Biochemist: The target is the bacterial UPF0235 protein Ctha_0036: MISCSEKNGAVDFSVRLQPRASKNEIVGEYDGALKIRIAAPPVENAANKACIEFLAKTFGIAKSQVEILSGDTSRNKLIRIYGIDKTTLLAKFYSKS

The starting nanobody is: QVQLVESGGGLVQAGDSLRLSCAASGRTLSNPAMAWFRQAPGKEREFVAAIDWNDGDTYYADSVRGRFTISKDNAKNTVNLRMNSLKSEDTAIYYCAAGRGIPVAGGRKLFIILYWGQGTQVTVSS

The predicted pose of the binder on its target:
Amino acid sequence: MISCSEKNGAVDFSVRLQPRASKNEIVGEYDGALKIRIAAPPVENAANKACIEFLAKTFGIAKSQVEILSGDTSRNKLIRIYGIDKTTLLAKFYSKS
Amino acid sequence: QVQLVESGGGLVQAGDSLRLSCAASGRTLSNPAMAWFRQAPGKEREFVAAIDWNDGDTYYADSVRGRFTISKDNAKNTVNLRMNSLKSEDTAIYYCAAGRGIPVAGGRKLFIILYWGQGTQVTVSS
């Protein structure tokens, strides 16, 4: 499960980036954080911009709803998403029947 | 904007069955998924069941597997939860949820919930 917290119309959670990937993709969870591969060089502005764009696309929301709260220079980032209720992330595959 | 309207809640006796429905309207999501969550008094909201809209795969919490069935109706854009063999521990507010089912490495899926319904009360008396 992804650890998250809800605060006044926003949801906070942690992300672990893997830069220099061939494509943007979700890898899974690691220690309560969402682990993602980012197709961006390991330069702060490029990686941060790509992370925000990927999360906005993944969540189906506007980029302006995604903020990096901490970790601008780190692969470990605290992310806030505005304008949604508590997000429940299921990192498990449940079989039919 | 996605609007979710639940129906079908009520007061029933232990052992009874009940069907919840949730109608979704508004914008179309890519990789859509719908789910049911529930929240009993003094407890955190918990996952009950989910269905991936595109492939039809279903997912259940251990506490409801074999008793509850999630299904969808593409034409009406609705999801249903048939609850059989209800127990007092199933008493809760049941929330319809909508979001996306995202494939992850290793063949698993991540469900991201973006929209919640207002909830419908289910009370099971013994």

How does it sit?

Structural biologist: Structures and outcomes here are all computed, so any statement about binding is a prediction, not a measurement. Numbering is sequential along each chain, not by antibody convention. The binder's CDR3 loop covers target Ile26, Thr58, Phe59 and much of the stretch from Thr88 to Phe93. Binder Phe47 and Tyr59 lean on target Tyr94.

Biochemist: That design is our parent. What about Tyr59Asn/Arg100Leu? Besides Tyr59's contact, Arg100 hydrogen-bonds to the backbone of target Lys57 and Thr58.

Structural biologist: A predicted loss. Asn59 touches target Phe93 and Tyr94, and Leu100 meets target Phe59. Giving up the ring or arginine's hydrogen bonds could explain it.

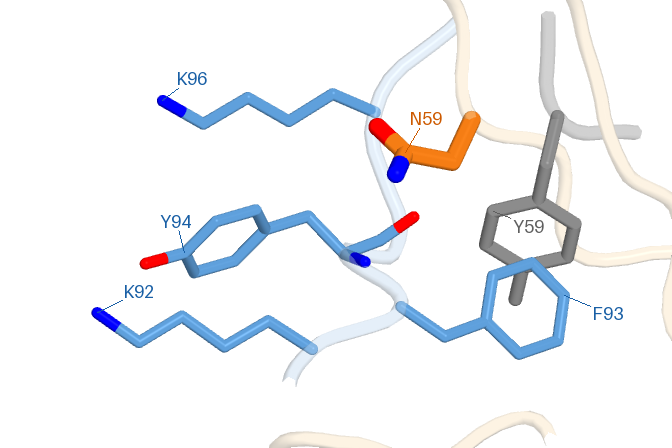
Tyr59Asn near target Phe93 and Tyr94, with the old side chain gray, the new one orange and target residues blue. Dashes in these pictures mark polar contacts in a single prediction; only those that persist from model to model count as bonds in the text.

Biochemist: Asp57Ser/Arg100Val? Binder Asp57 has no steady contact, while Arg100 has those backbone bonds.

Structural biologist: Another predicted loss, with no reliable pose. Valine's side chain cannot hydrogen-bond, which may matter.

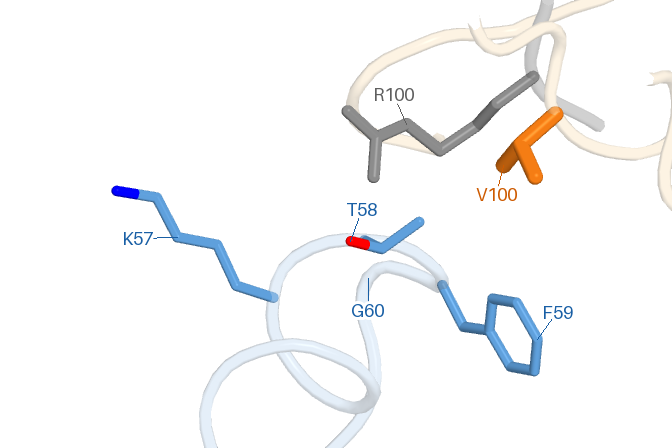
Arg100Val near target Lys57, Thr58 and Phe59.

Biochemist: Tyr59Met/Ile112Arg? The tyrosine rests on target Tyr94, the isoleucine on target Phe59 and Leu89.

Structural biologist: The predicted loss is large, and the placement uncertain. A charge probably suits that greasy patch poorly, though the missing ring may contribute.

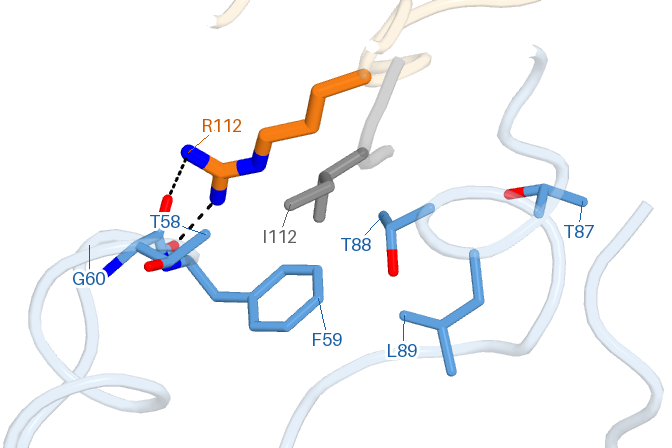
Ile112Arg near target Phe59 and Leu89.

Biochemist: Lys109Arg/Ile113Leu? Lys109 grazes target Lys92 and Phe93, and Ile113 sits against target Thr88.

Structural biologist: A predicted gain, so this becomes the parent. Arg109 pairs backbone to backbone with target Tyr94. Leu113 does likewise with target Leu90 and packs against it, while binder Phe111 shifts its backbone bond from target Leu90 to Lys92. The loop seems to settle differently along the target, but neither edit can be credited alone.

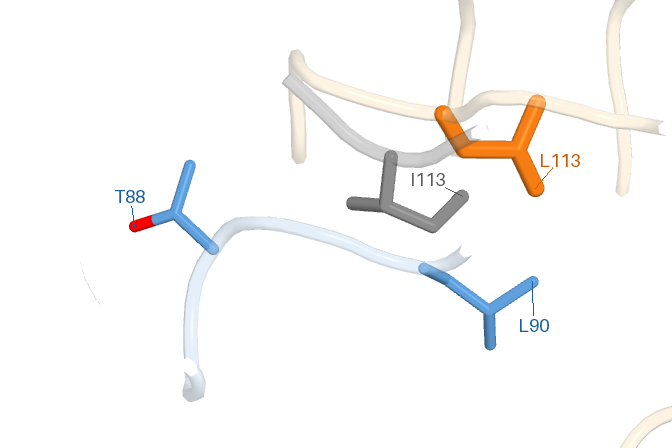
Ile113Leu near target Thr88 and Leu90.

Biochemist: Tyr59Trp/Arg100Val? Tyr59 now lies along target Tyr94, Ser95 and Lys96, and Arg100 bonds to target Lys57's backbone.

Structural biologist: This brings a large predicted loss and no dependable pose. Tryptophan may be too bulky, and valine again removes a hydrogen-bond donor.

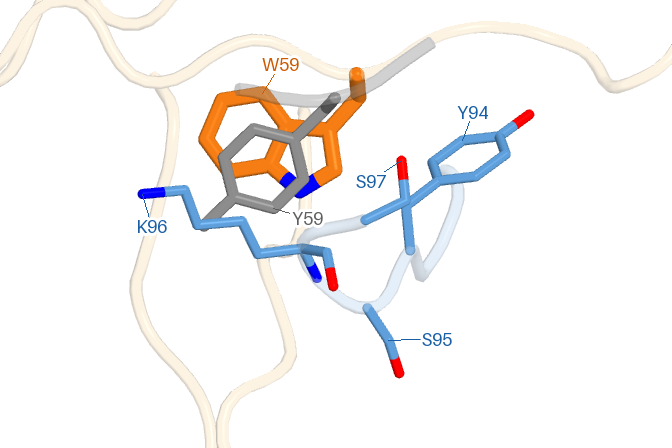
Tyr59Trp near target Tyr94, Ser95 and Lys96.

Biochemist: Leu110Met/Ile112Leu/Leu114Lys? Leu110 touches target Ile26 and Ala91 through Phe93. Ile112 touches target Thr58 and Phe59, and Leu114 target Ile84 and Leu89.

Structural biologist: A predicted gain, and all three carry forward. Met110 reaches target Phe59, Leu89 and Phe93, Leu112 lies on target Phe59, Thr88 and Leu89, and Lys114 only brushes target Thr88. Binder Ala105 adds a backbone bond to target Ile26, though binder Phe111 loses its bond to target Lys92. Flexible methionine and the reshaped neighboring side chain may fit this hydrophobic patch better.

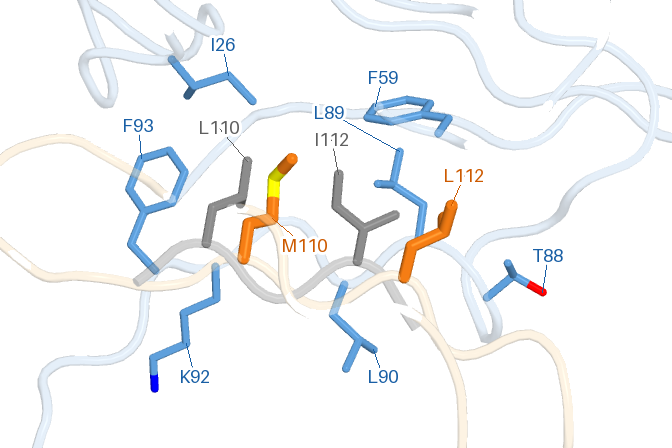
Leu110Met/Ile112Leu near target Phe59, Leu89 and Phe93.

Biochemist: Tyr59Arg/Leu112Pro/Lys114Tyr? Leu112 and Lys114 sit as you just described, and Tyr59 still lines target Tyr94 through Lys96.

Structural biologist: A large predicted loss, without a trustworthy pose. Proline could distort the loop where its neighbors pair with the target's backbone, and Arg59 might repel target Lys96.

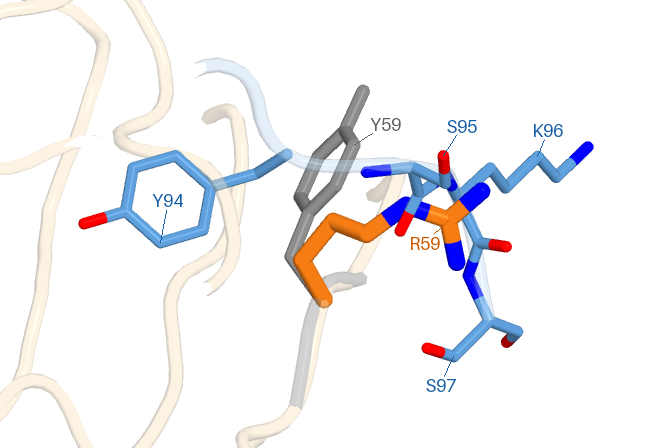
Tyr59Arg, overlaid on the parent's pose, near target Tyr94 and Lys96.

Biochemist: Arg108Leu/Arg109Lys/Leu113Lys? Arg108 bonds to target Val27's backbone and rests on target Tyr94. Arg109 pairs with that tyrosine's backbone. Leu113 now pairs with target Thr88 while covering target Leu90.

Structural biologist: The predicted loss is large here too, and the docking unresolved. Removing Arg108's hydrogen bond and putting a charge beside target Leu90 are both plausible causes.

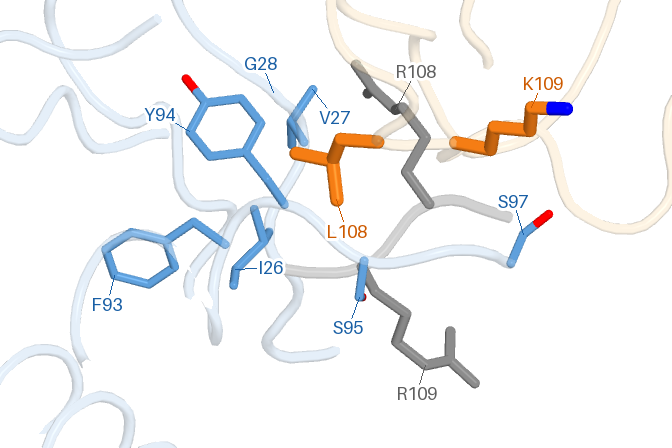
Arg108Leu/Arg109Lys near target Val27, Phe93 and Tyr94.

Biochemist: Asp57Glu/Leu113Phe? Binder Asp57 now forms a salt bridge with target Lys96, and Leu113 covers target Leu90.

Structural biologist: This round gives a predicted loss. Glu57 still touches target Lys96, but the salt bridge is gone, while Phe113 keeps leucine's contacts. The longer acid may misplace its charge, although a poorer fit for the ring is also possible.

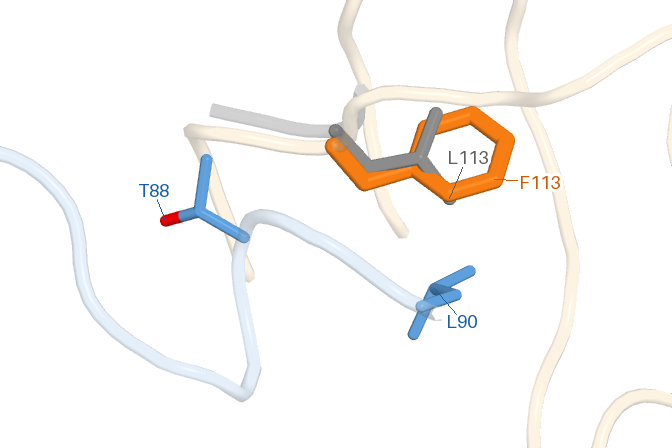
Leu113Phe near target Thr88 and Leu90.

Biochemist: Ile102Tyr/Met110Gln? Ile102 contacts target Thr58 and Phe59, and Met110 target Phe59, Leu89 and Phe93.

Structural biologist: A large predicted loss, with no convincing placement. Glutamine is about methionine's size but polar, so probably costly to bury there. Tyrosine may also crowd the site.

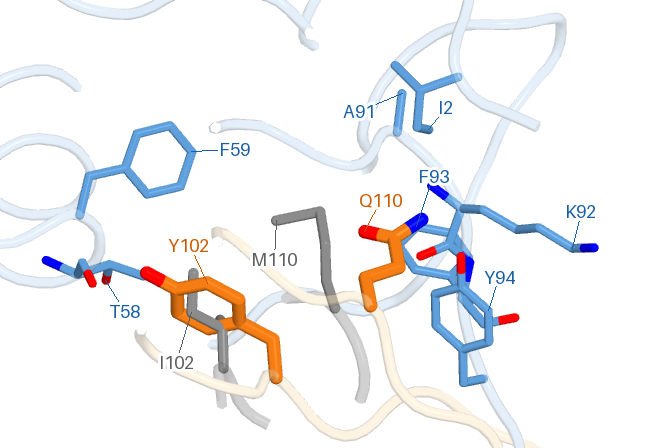
Ile102Tyr/Met110Gln, overlaid on the parent's pose, near target Thr58, Phe59 and Phe93.

Biochemist: Ile102Thr/Leu113Thr? The isoleucine rests on target Thr58 and Phe59, the leucine on target Leu90.

Structural biologist: It comes out as a predicted loss. Thr102 only skims target Ile26 and Thr58. Thr113 keeps a backbone bond to target Thr88 but leaves target Leu90. New hydrogen bonds elsewhere, including to target Ser97, apparently fail to repay the lost hydrophobic packing.

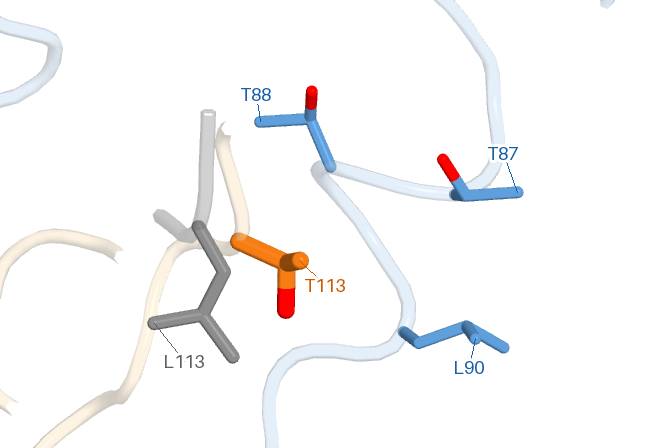
Leu113Thr near target Thr88 and Leu90.

Biochemist: Arg100Leu/Arg109Thr/Lys114Thr? Arg100 now lies against target Phe59, Arg109 pairs with target Tyr94, and Lys114 grazes target Thr88.

Structural biologist: A large predicted loss. All three replacements make only glancing contact, and position 109 loses its backbone bond. Binder Met110 leaves target Phe59, and binder Phe111 and Leu113 release target Leu90. The long arginines may help hold the whole loop in place.

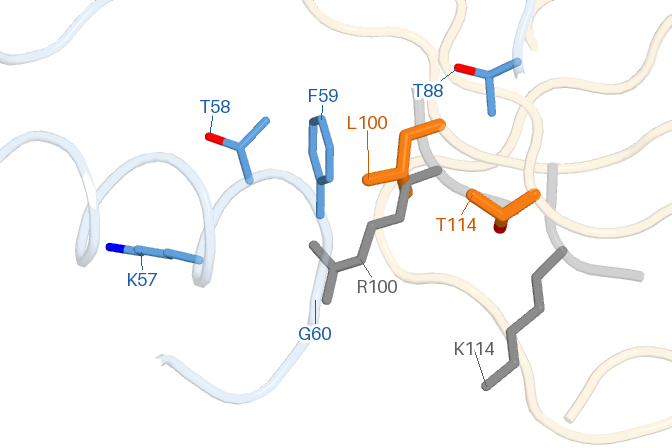
Arg100Leu/Lys114Thr near target Thr58, Phe59 and Thr88.

Biochemist: Tyr59Leu/Phe111Ser? Both rings touch target Tyr94, and Phe111 also pairs with target Leu90's backbone.

Structural biologist: The model gives a large predicted loss and cannot settle on a pose. Taking both rings away likely leaves target Tyr94 poorly covered.

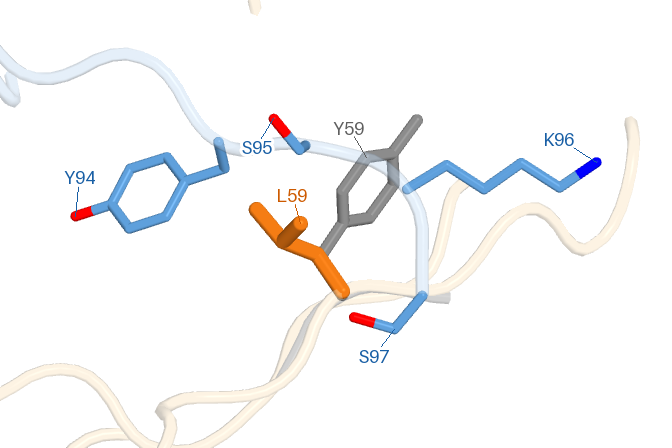
Tyr59Leu, overlaid on the parent's pose, near target Tyr94, Ser95 and Lys96.

Biochemist: Arg100Tyr/Leu113Phe? The arginine leans on target Phe59, and the leucine holds target Thr88 and Leu90.

Structural biologist: A large predicted loss. Both new rings hardly reach the target. Binder Ile102 and Met110 come off target Phe59, and binder Phe111 loses its backbone bond. Phe113 kept its contacts alongside Glu57, so Tyr100, or the combination, may be what dislodges the loop.

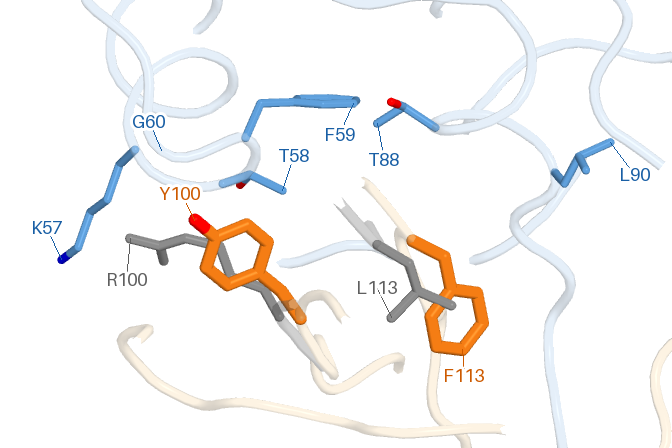
Arg100Tyr/Leu113Phe near target Phe59, Thr88 and Leu90.

Biochemist: Phe111Ser/Leu112Ile? Phe111 engages target Leu90 and Tyr94, and Leu112 target Phe59, Thr88 and Leu89.

Structural biologist: Again the predicted loss is large and the pose doubtful. Earlier parents accommodated Ile112, and both Ser111 variants fare badly, so I suspect the missing ring, though no round isolates it.

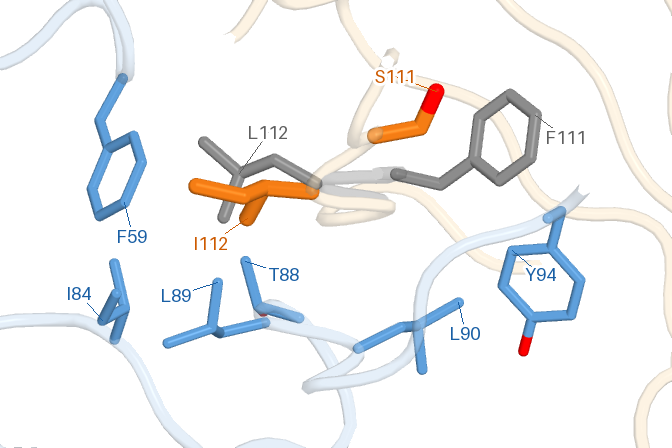
Phe111Ser/Leu112Ile, overlaid on the parent's pose, near target Phe59, Leu89 and Tyr94.

Biochemist: Tyr59Phe/Gly107Asp? Tyr59 runs along target Tyr94 through Lys96, and Gly107 just brushes that lysine.

Structural biologist: A predicted gain, giving a new parent. Phe59 retains tyrosine's contacts, suggesting the hydroxyl is dispensable. Asp107 pairs backbone to backbone with target Lys96. Its charge might also suit the lysine, but no salt bridge appears, and either edit could be responsible.

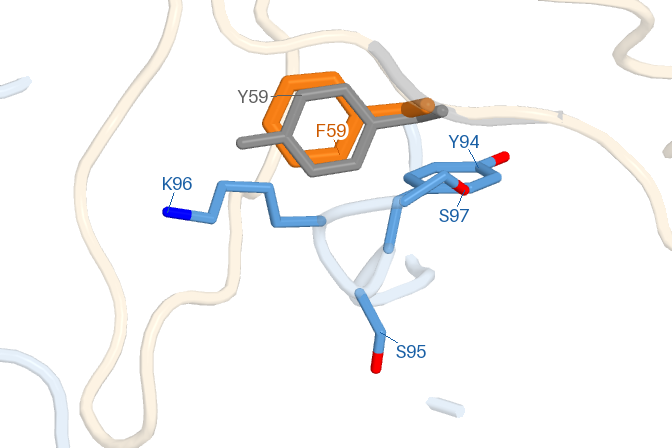
Tyr59Phe near target Tyr94, Ser95 and Lys96.

Biochemist: Which design is best overall?

Structural biologist: That one, with a confidently modelled interface and a large predicted gain over the start. It carries Tyr59Phe/Gly107Asp/Lys109Arg/Leu110Met/Ile112Leu/Ile113Leu/Leu114Lys.

Its sequence is: QVQLVESGGGLVQAGDSLRLSCAASGRTLSNPAMAWFRQAPGKEREFVAAIDWNDGDTFYADSVRGRFTISKDNAKNTVNLRMNSLKSEDTAIYYCAAGRGIPVAGDRRMFLLKYWGQGTQVTVSS

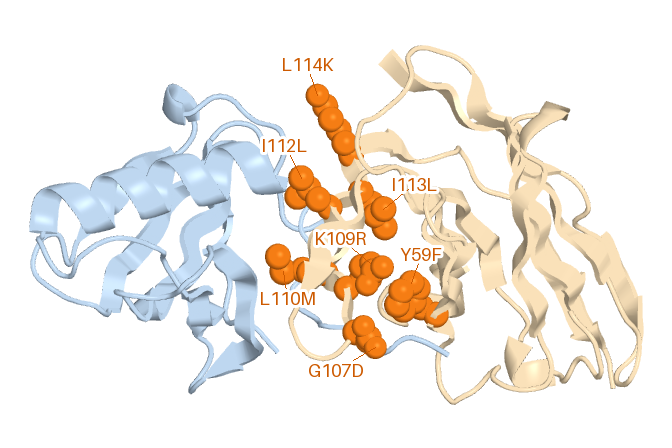
The final complex, with the target pale blue, the binder pale orange and side chains that differ from the start as orange spheres.

Biochemist: So what does this target want from a binder?

Structural biologist: The predictions favor a CDR3 that pairs with the target's backbone, with binder positions 107, 109, 111 and 113 meeting target Lys96, Tyr94, Leu90 and Thr88, respectively. Between those, Met110 and Leu112 fill the hydrophobic patch around target Phe59 and Leu89, with Ile102 alongside, while Leu113 covers target Leu90. Target Tyr94 seems to want six-membered rings at binder positions 59 and 111. The predictions also favor keeping arginine at binder positions 100, 108 and 109, and aspartate at 57, near target Lys96.

They disfavor polar or charged side chains at binder positions 102 and 110 through 113, proline at 112, and extra bulk at 59, 102 or 113. Every round combines edits, so these single-position preferences remain inferences.